Client: My target is small ribosomal subunit protein uS5, from the Terrabacteria group: MPRKRIDSNQLENLTERVVQINRVAKVHAGGRHFSFSSVVVVGDGQGHVGVGLGHASEVPESIRKGAEDAKKNMIEVPIHNGTIPHEITVKYGASKVLLKPAAPGTGVVAGASVRAVMEAAGIRDVLTKSLGSNNPVNLTRAALKGLSLMRSREQIMAQRRRVSTSNQKSGNNGSSAVNNGQSTEAQNGQ
My starting design is a 64-residue minibinder: GWEKLIQEGNRGVKMYPDEEYNRYIIAVYRIERDEDGEPFPKILFAVIQKDPPTEEEARELLRQ

This is the structural model for those sequences.
């Protein structure tokens, strides 16, 4: 993955949102026991968001574990004027989610799972559509995946500047480098 | 530990004190049936807050 790791300890004003809590039964010779599984979204409302899963014998502990898991998997989202830079459709498991930029004042048009991710990231205006399974875990992870694949305007402009400069200089140079982070195997440098 | 705050029909609001983090988890649930046909509260969503909810806050959550 070409993304820089995010140290959640340096982020301010992290909030937690609980997307789902499931009771899970375990059955063995001594009878039935229950535990809980929680899907938790953590974000700072300033472009950083993560999703985690927690499992414990008690609901509060499962949420605490889910939040810690989310903090380990945080991403940075390029938000511009309260919205995302471009539309994207992503799959996660059987879930498929469309995310589209929206004008100021639109609000977050999403079901509960996707909304939790958008709002935690600090997105104020976005149009979303679930095109596949409505499984809350997969929807939440699909939304996060979609945001993780966003390219900022600055990234797009830097890429355009690099192509233009390369054409001017490397038109006479036979040693084009394939290692400038455009390699699909390494995706290094950027 | 948890405390039921409101129940209207098959939906309700329950509160889990999270003493270790000095906060409350306020869950909206719907009564469903497990594999054995026994009723259990399936949690639909939850919010986290520092103080217990007011009655109005709990009713607002139930309407969502």
């Amino acid at each position: 993955m070409p993304r820089k790791r995010i140290d959640s300890n340096q982020l301010e004003n992290l909030t937690e949102r609980v997307v789902q809590i499931n009771r899970v039964a375990k059955v063995h010779a001594g009878g039935r026991h229950f535990s809980f599984s929680s899907v938790v979204v953590v974000g700072d409302g300033q472009g950083h968001v993560g999703v985690g899963l927690g499992h414990a014998s008690e609901v509060p502990e499962s949420i605490r574990k889910g939040a810690e898991d989310a903090k380990k998997n945080m991403i940075e989202v390029p938000i511009h004027n309260g919205t995302i830079p471009h539309e994207i459709t992503v799959k996660y498991g059987a879930s498929k989610v469309l995310l589209k930029p929206a004008a100021p004042g639109t609000g977050v048009v999403a079901g509960a799972s996707v909304r939790a991710v958008m709002e935690a990231a600090g997105i104020r205006d976005v149009l979303t559509k679930s095109l596949g399974s409505n499984n809350p875990v997969n929807l939440t992870r699909a939304a996060l995946k979609g945001l993780s694949l966003m390219r900022s305007r600055e990234q797009i402009m830097a890429q355009r500047r690099r192509v233009s400069t390369s054409n001017q200089k490397s038109g006479n140079n036979g040693s084009s480098a394939v290692n400038n982070g455009q390699s699909t195997e390494a995706q290094n440098g950027q | 530990g948890w405390e039921k705050l409101i129940q209207e029909g098959n939906r309700g609001v329950k509160m889990y004190p999270d003493e270790e983090y000095n906060r409350y988890i306020i869950a909206v649930y719907r009564i469903e049936r497990d594999e054995d046909g026994e009723p259990f509260p399936k949690i639909l969503f939850a919010v986290i807050q520092k103080d217990p909810p007011t009655e109005e806050e709990a009713r607002e959550l139930l309407r969502q």
What does the site look like?

Consultant: The target's helices contribute V59, P60, I63, R64, A67, E68 and K71, and its strands contribute E16, V18, I21, N22, R23, R32 and F34. Charged side chains thus flank a hydrophobic patch. All structures and binding changes here are computed predictions, not measurements.

Client: Say I introduce E20W into the binder. What happens to binding?

Consultant: Predicted binding decreases. Binder E20, in a loop, lies against target R64 and forms a salt bridge with it. Tryptophan cannot supply that charge, and the variant has no reliable placement on the target.

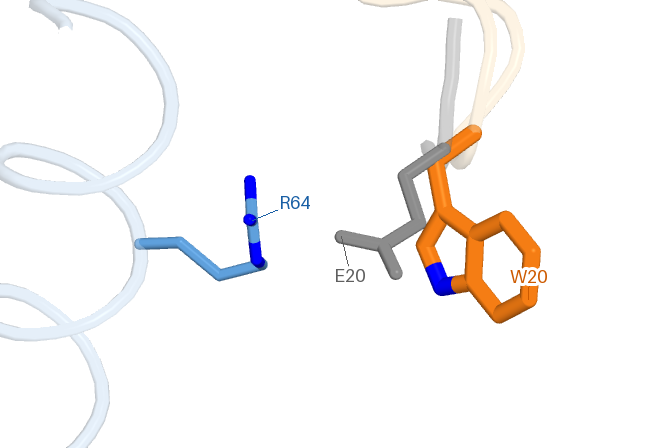
Binder edit E20W near target R64, with the old side chain gray, the new one orange and target residues blue. Each close-up shows one of several predicted models, with close polar atoms joined by dashes; the text goes by what most predictions agree on, which may be fewer bonds.

Client: If the parent sequence acquires E20R, which way does binding move?

Consultant: Probably nowhere; the prediction stays about flat. The bridge to target R64 goes, and binder D18 leaves target P60, but binder F45 picks up target R17, which may compensate. The parent sequence stays unchanged.

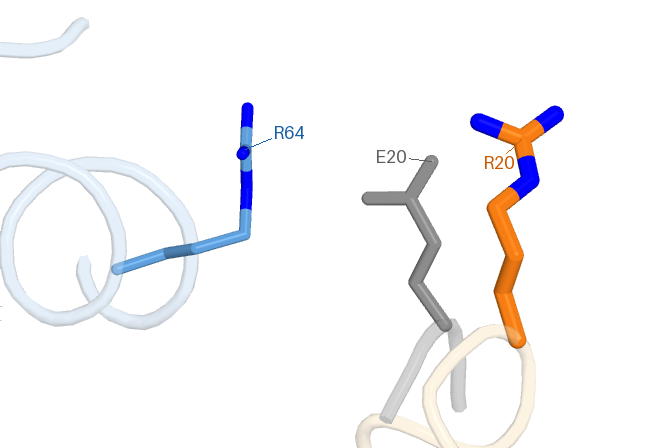
Binder edit E20R near target R64.

Client: What does I48Y do to the strength of the complex?

Consultant: It is predicted to weaken it. Binder I48, on the fourth strand, rests against target E16 and V18. Tyrosine may be too bulky there, though the modelled complex is too uncertain to show that.

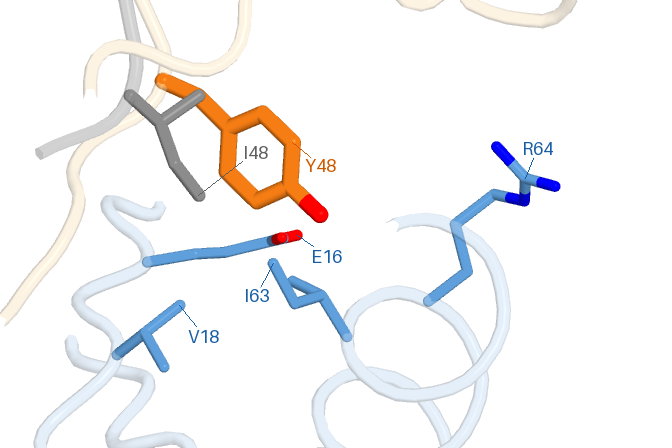
Binder edit I48Y with target E16, V18, I63 and R64.

Client: Would the binder bind better or worse after A46I?

Consultant: Better, by the prediction. Binder A46, on that same strand, reaches only target V18, while isoleucine also reaches target I21. A larger, branched side chain suits a strand and probably fills spare hydrophobic space. A46I joins the parent sequence.

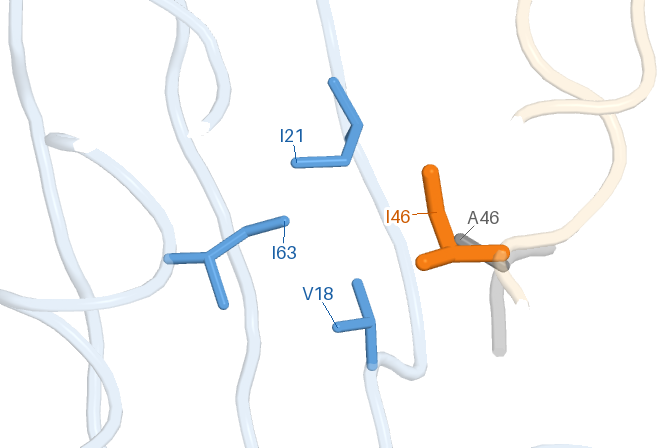
Binder edit A46I with target V18, I21 and I63.

Client: With I46 in place, does E20R tend to improve or spoil binding?

Consultant: It tends to spoil predicted binding. Arginine again gives up the bridge to target R64 without finding a lasting partner. This time binder D18 loses its packing on target P60 and R64, and nothing is gained. An edit tolerated in one background can be costly in another.

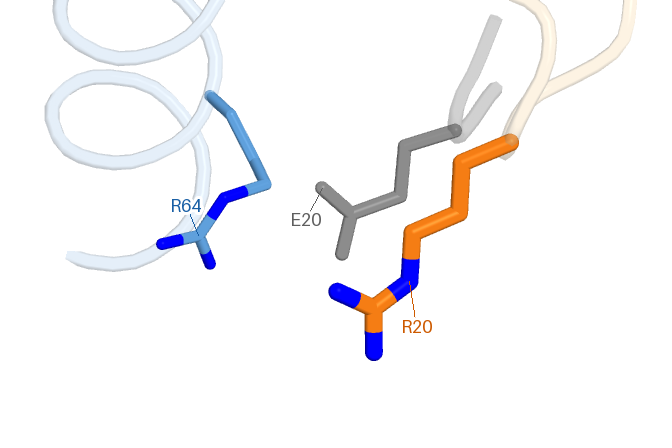
Binder edit E20R near target R64.

Client: Assume Y21N is introduced. Is binding predicted to drop?

Consultant: Yes, it is predicted to drop. The ring of binder Y21, in the loop, lies against target R64, and the smaller asparagine holds no contact. The interface also shifts: binder W2 meets target V59 and P60, and binder I43 meets V59. Meanwhile binder Y16 leaves V59, and binder D18 stops packing against P60 and R64.

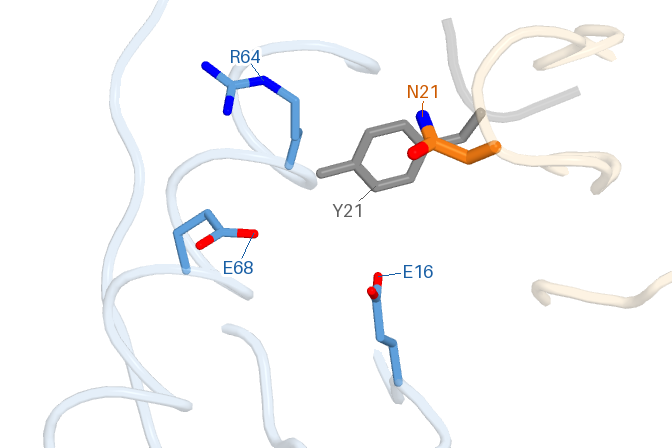
Binder edit Y21N with target E16, R64 and E68.

Client: Suppose I make the edit R23K in the binder. What happens?

Consultant: Predicted binding decreases. Binder R23, on the third strand, forms a salt bridge with target E16, and lysine keeps it. However, binder W2 and I43 again gain contacts around target V59 and P60 as binder Y16 and D18 lose them. Arginine's broad, flat tip may fix the geometry in a way that charge alone cannot.

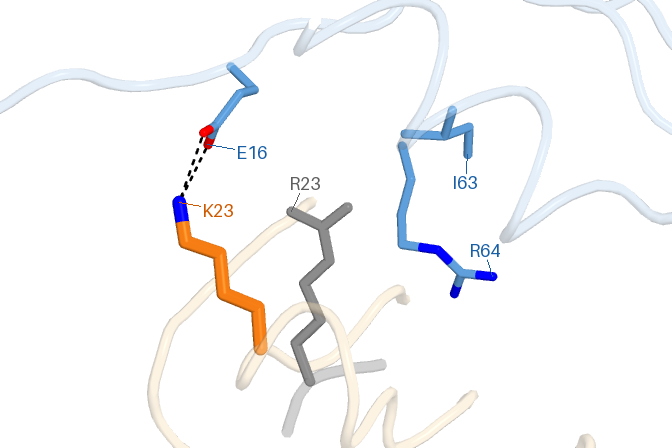
Binder edit R23K with target E16, I63 and R64.

Client: Which direction would binding take with Y21K?

Consultant: Sharply downward, most likely. The ring against target R64 is gone, and the lysine sits close to target K71, which has the same charge. The rest of the interface shifts as with Y21N, so repulsion plausibly explains the extra loss.

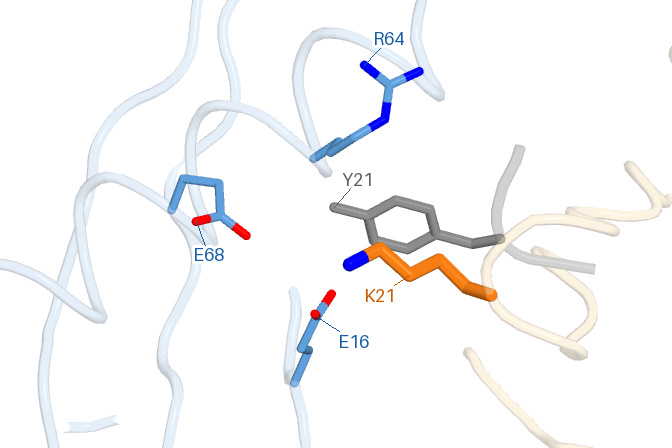
Binder edit Y21K with target E16, R64 and E68.

Client: How does I43Q affect the strength of the complex?

Consultant: It weakens the modelled complex. Binder I43, on the fourth strand, touches target I21. Glutamine keeps that contact and adds a hydrogen bond to that residue's backbone, but binder D34 and F40 both lose target R23. The new bond apparently fails to repay those losses.

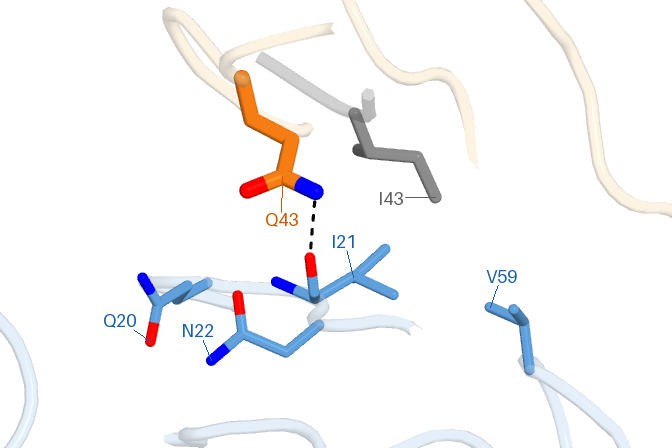
Binder edit I43Q with target Q20, I21, N22 and V59.

Client: Is binding better or worse after I43L?

Consultant: Worse, the prediction says. Leucine keeps target I21 and adds V59, while binder E35 pairs with target R32. But binder W2 takes over at target V59 and P60 from binder Y16 and D18, and binder E20 loses its bridge to target R64. Isoleucine's shape seems to matter as well as its hydrophobicity.

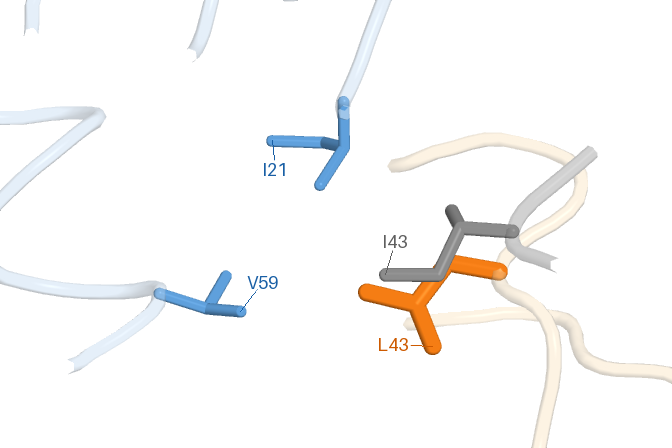
Binder edit I43L with target I21 and V59.

Client: Does the binder edit R23M tend to help or harm binding?

Consultant: It is expected to harm it severely. Methionine is long but uncharged, so it cannot form the salt bridge to target E16. No dependable arrangement of the complex emerges.

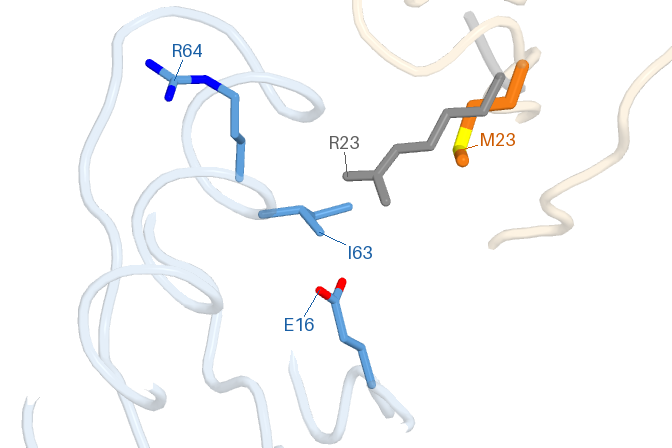
Binder edit R23M with target E16, I63 and R64.

Client: Assume I46M goes in. Should I expect binding to drop?

Consultant: Yes, a steep drop is predicted. Methionine keeps binder I46's contacts with target V18 and I21 and extends to V59 and I63, so the contacts alone don't explain the result. Perhaps the longer, flexible chain fits less snugly.

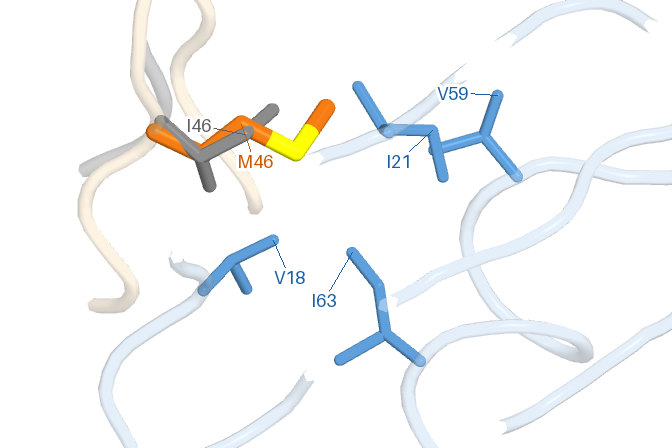
Binder edit I46M with target V18, I21, V59 and I63.

Client: Say I introduce I46F. What happens to binding?

Consultant: Predicted binding decreases greatly. Where isoleucine nestles against target V18 and I21, phenylalanine leaves the binder's position uncertain. Taken with alanine and methionine, this suggests room for a medium, branched side chain and little more.

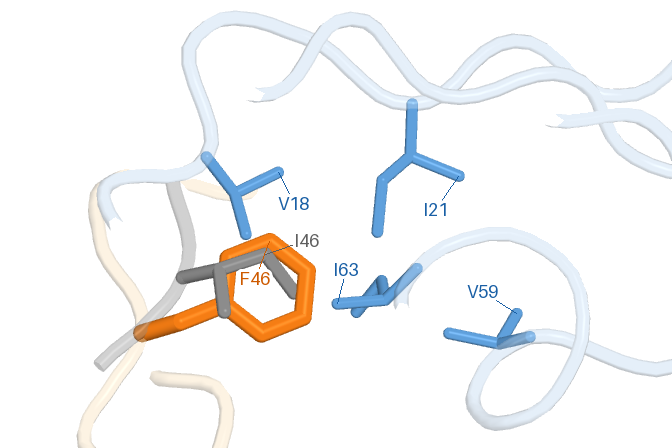
Binder edit I46F with target V18, I21, V59 and I63.

Client: If the parent sequence acquires R23A, where does binding go?

Consultant: Far downward, most likely. Alanine cannot reach target E16, although binder Y21 now hydrogen-bonds to it. Binder W2 again replaces Y16 and D18 at target V59 and P60. Both uncharged replacements fare far worse than the parent sequence, pointing to the salt bridge as an anchor.

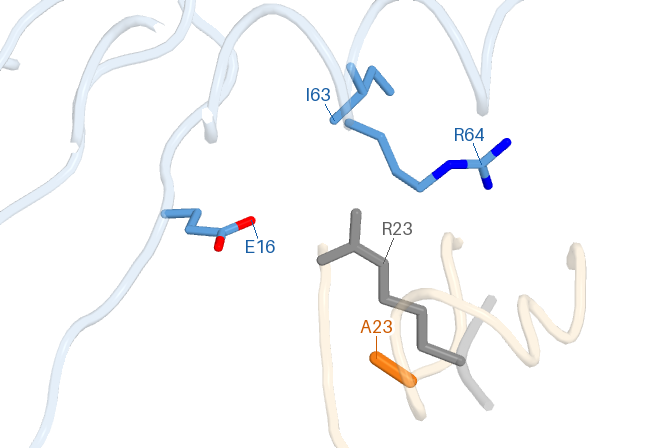
Binder edit R23A with target E16, I63 and R64.

Client: What does F40V do to the strength of the complex?

Consultant: It is predicted to weaken it greatly. Binder F40, on the fourth strand, lies against target R23, and aromatic rings make good partners for arginine. Valine offers neither the ring nor the reach, and the resulting structure is too uncertain to interpret.

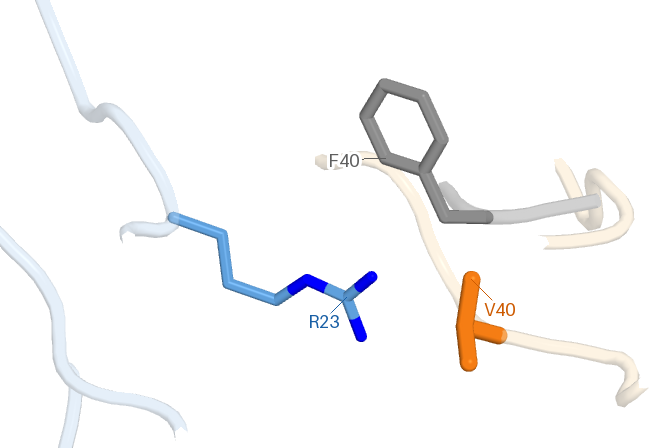
Binder edit F40V with target R23.

Client: Would the binder do better or worse with D36E?

Consultant: Better, as modelled. Binder D36, in a loop, pairs with target R32 in the starting design but has no lasting contact in the current parent sequence. Glutamate, one carbon longer, both lies against R32 and forms a salt bridge with it. That apparently outweighs binder D18 losing its packing against target R64. D36E is carried forward.

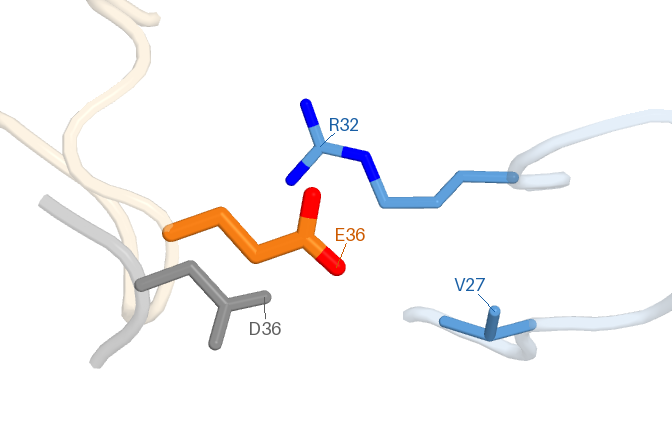
Binder edit D36E with target V27 and R32.

Client: Does F40Y tend to improve or spoil binding?

Consultant: It seems to do neither in the prediction. Tyrosine rests against target R23 just as phenylalanine does, suggesting that the ring matters and the hydroxyl adds little. The parent sequence keeps F40.

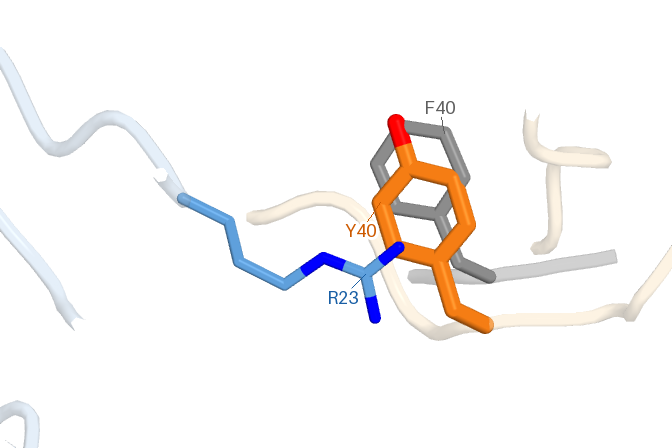
Binder edit F40Y with target R23.

Client: Assume Y21W is introduced. Is binding predicted to drop?

Consultant: No, it is predicted to rise. Tryptophan keeps tyrosine's contact with target R64 and spreads onto A67 and E68, while binder D18 settles against R64 again. The broader ring probably covers this helix face better, consistent with the losses from asparagine and lysine. Y21W joins the parent sequence.

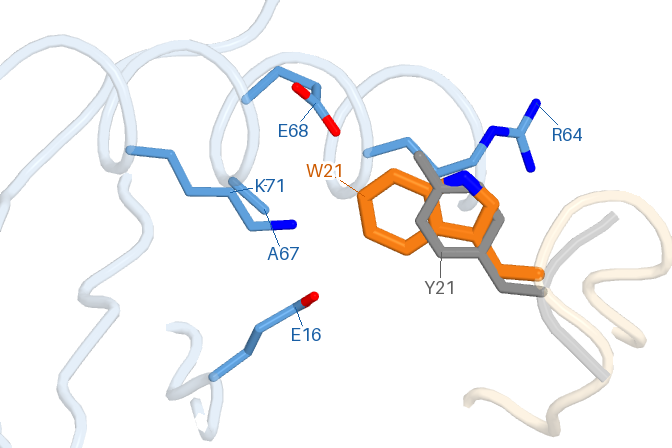
Binder edit Y21W with target E16, R64, A67, E68 and K71.

Client: Which design comes out best overall?

Consultant: The one combining A46I, D36E and Y21W, which is predicted to bind far better than the starting design, with a confidently modelled interface.
Its sequence is: GWEKLIQEGNRGVKMYPDEEWNRYIIAVYRIERDEEGEPFPKILFIVIQKDPPTEEEARELLRQ

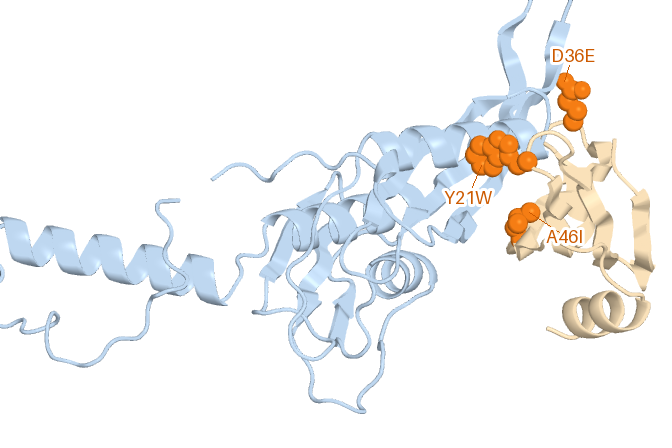
The final complex, with the target pale blue, the binder pale orange and the side chains that differ from the start as orange spheres.

Client: So what does this target want from a binder?

Consultant: The predictions favor a closely fitted hydrophobic center, with isoleucines at binder positions 43, 46 and 48 against the target strand bearing V18 and I21. Binder Y16 and I25 cover the neighboring helical patch of target V59, P60 and I63, though neither is varied here.

Around that center, they favor complementary charges with enough reach: arginine at binder position 23 for target E16, glutamate at 36 for target R32, and glutamate at 20 for target R64. Binder D18 also pairs with target R64, and binder D34 with target R23 and R32. Rings are favored against the target's arginines, with tryptophan at binder position 21 for R64 and phenylalanine or tyrosine at 40 for R23.

The predictions argue against bulky rings at binder positions 20, 46 and 48, a positive charge near target K71, and losing binder R23 or the ring at 40. They also discourage methionine at 46 and leucine or glutamine at 43, where new contacts come with a poorer overall result.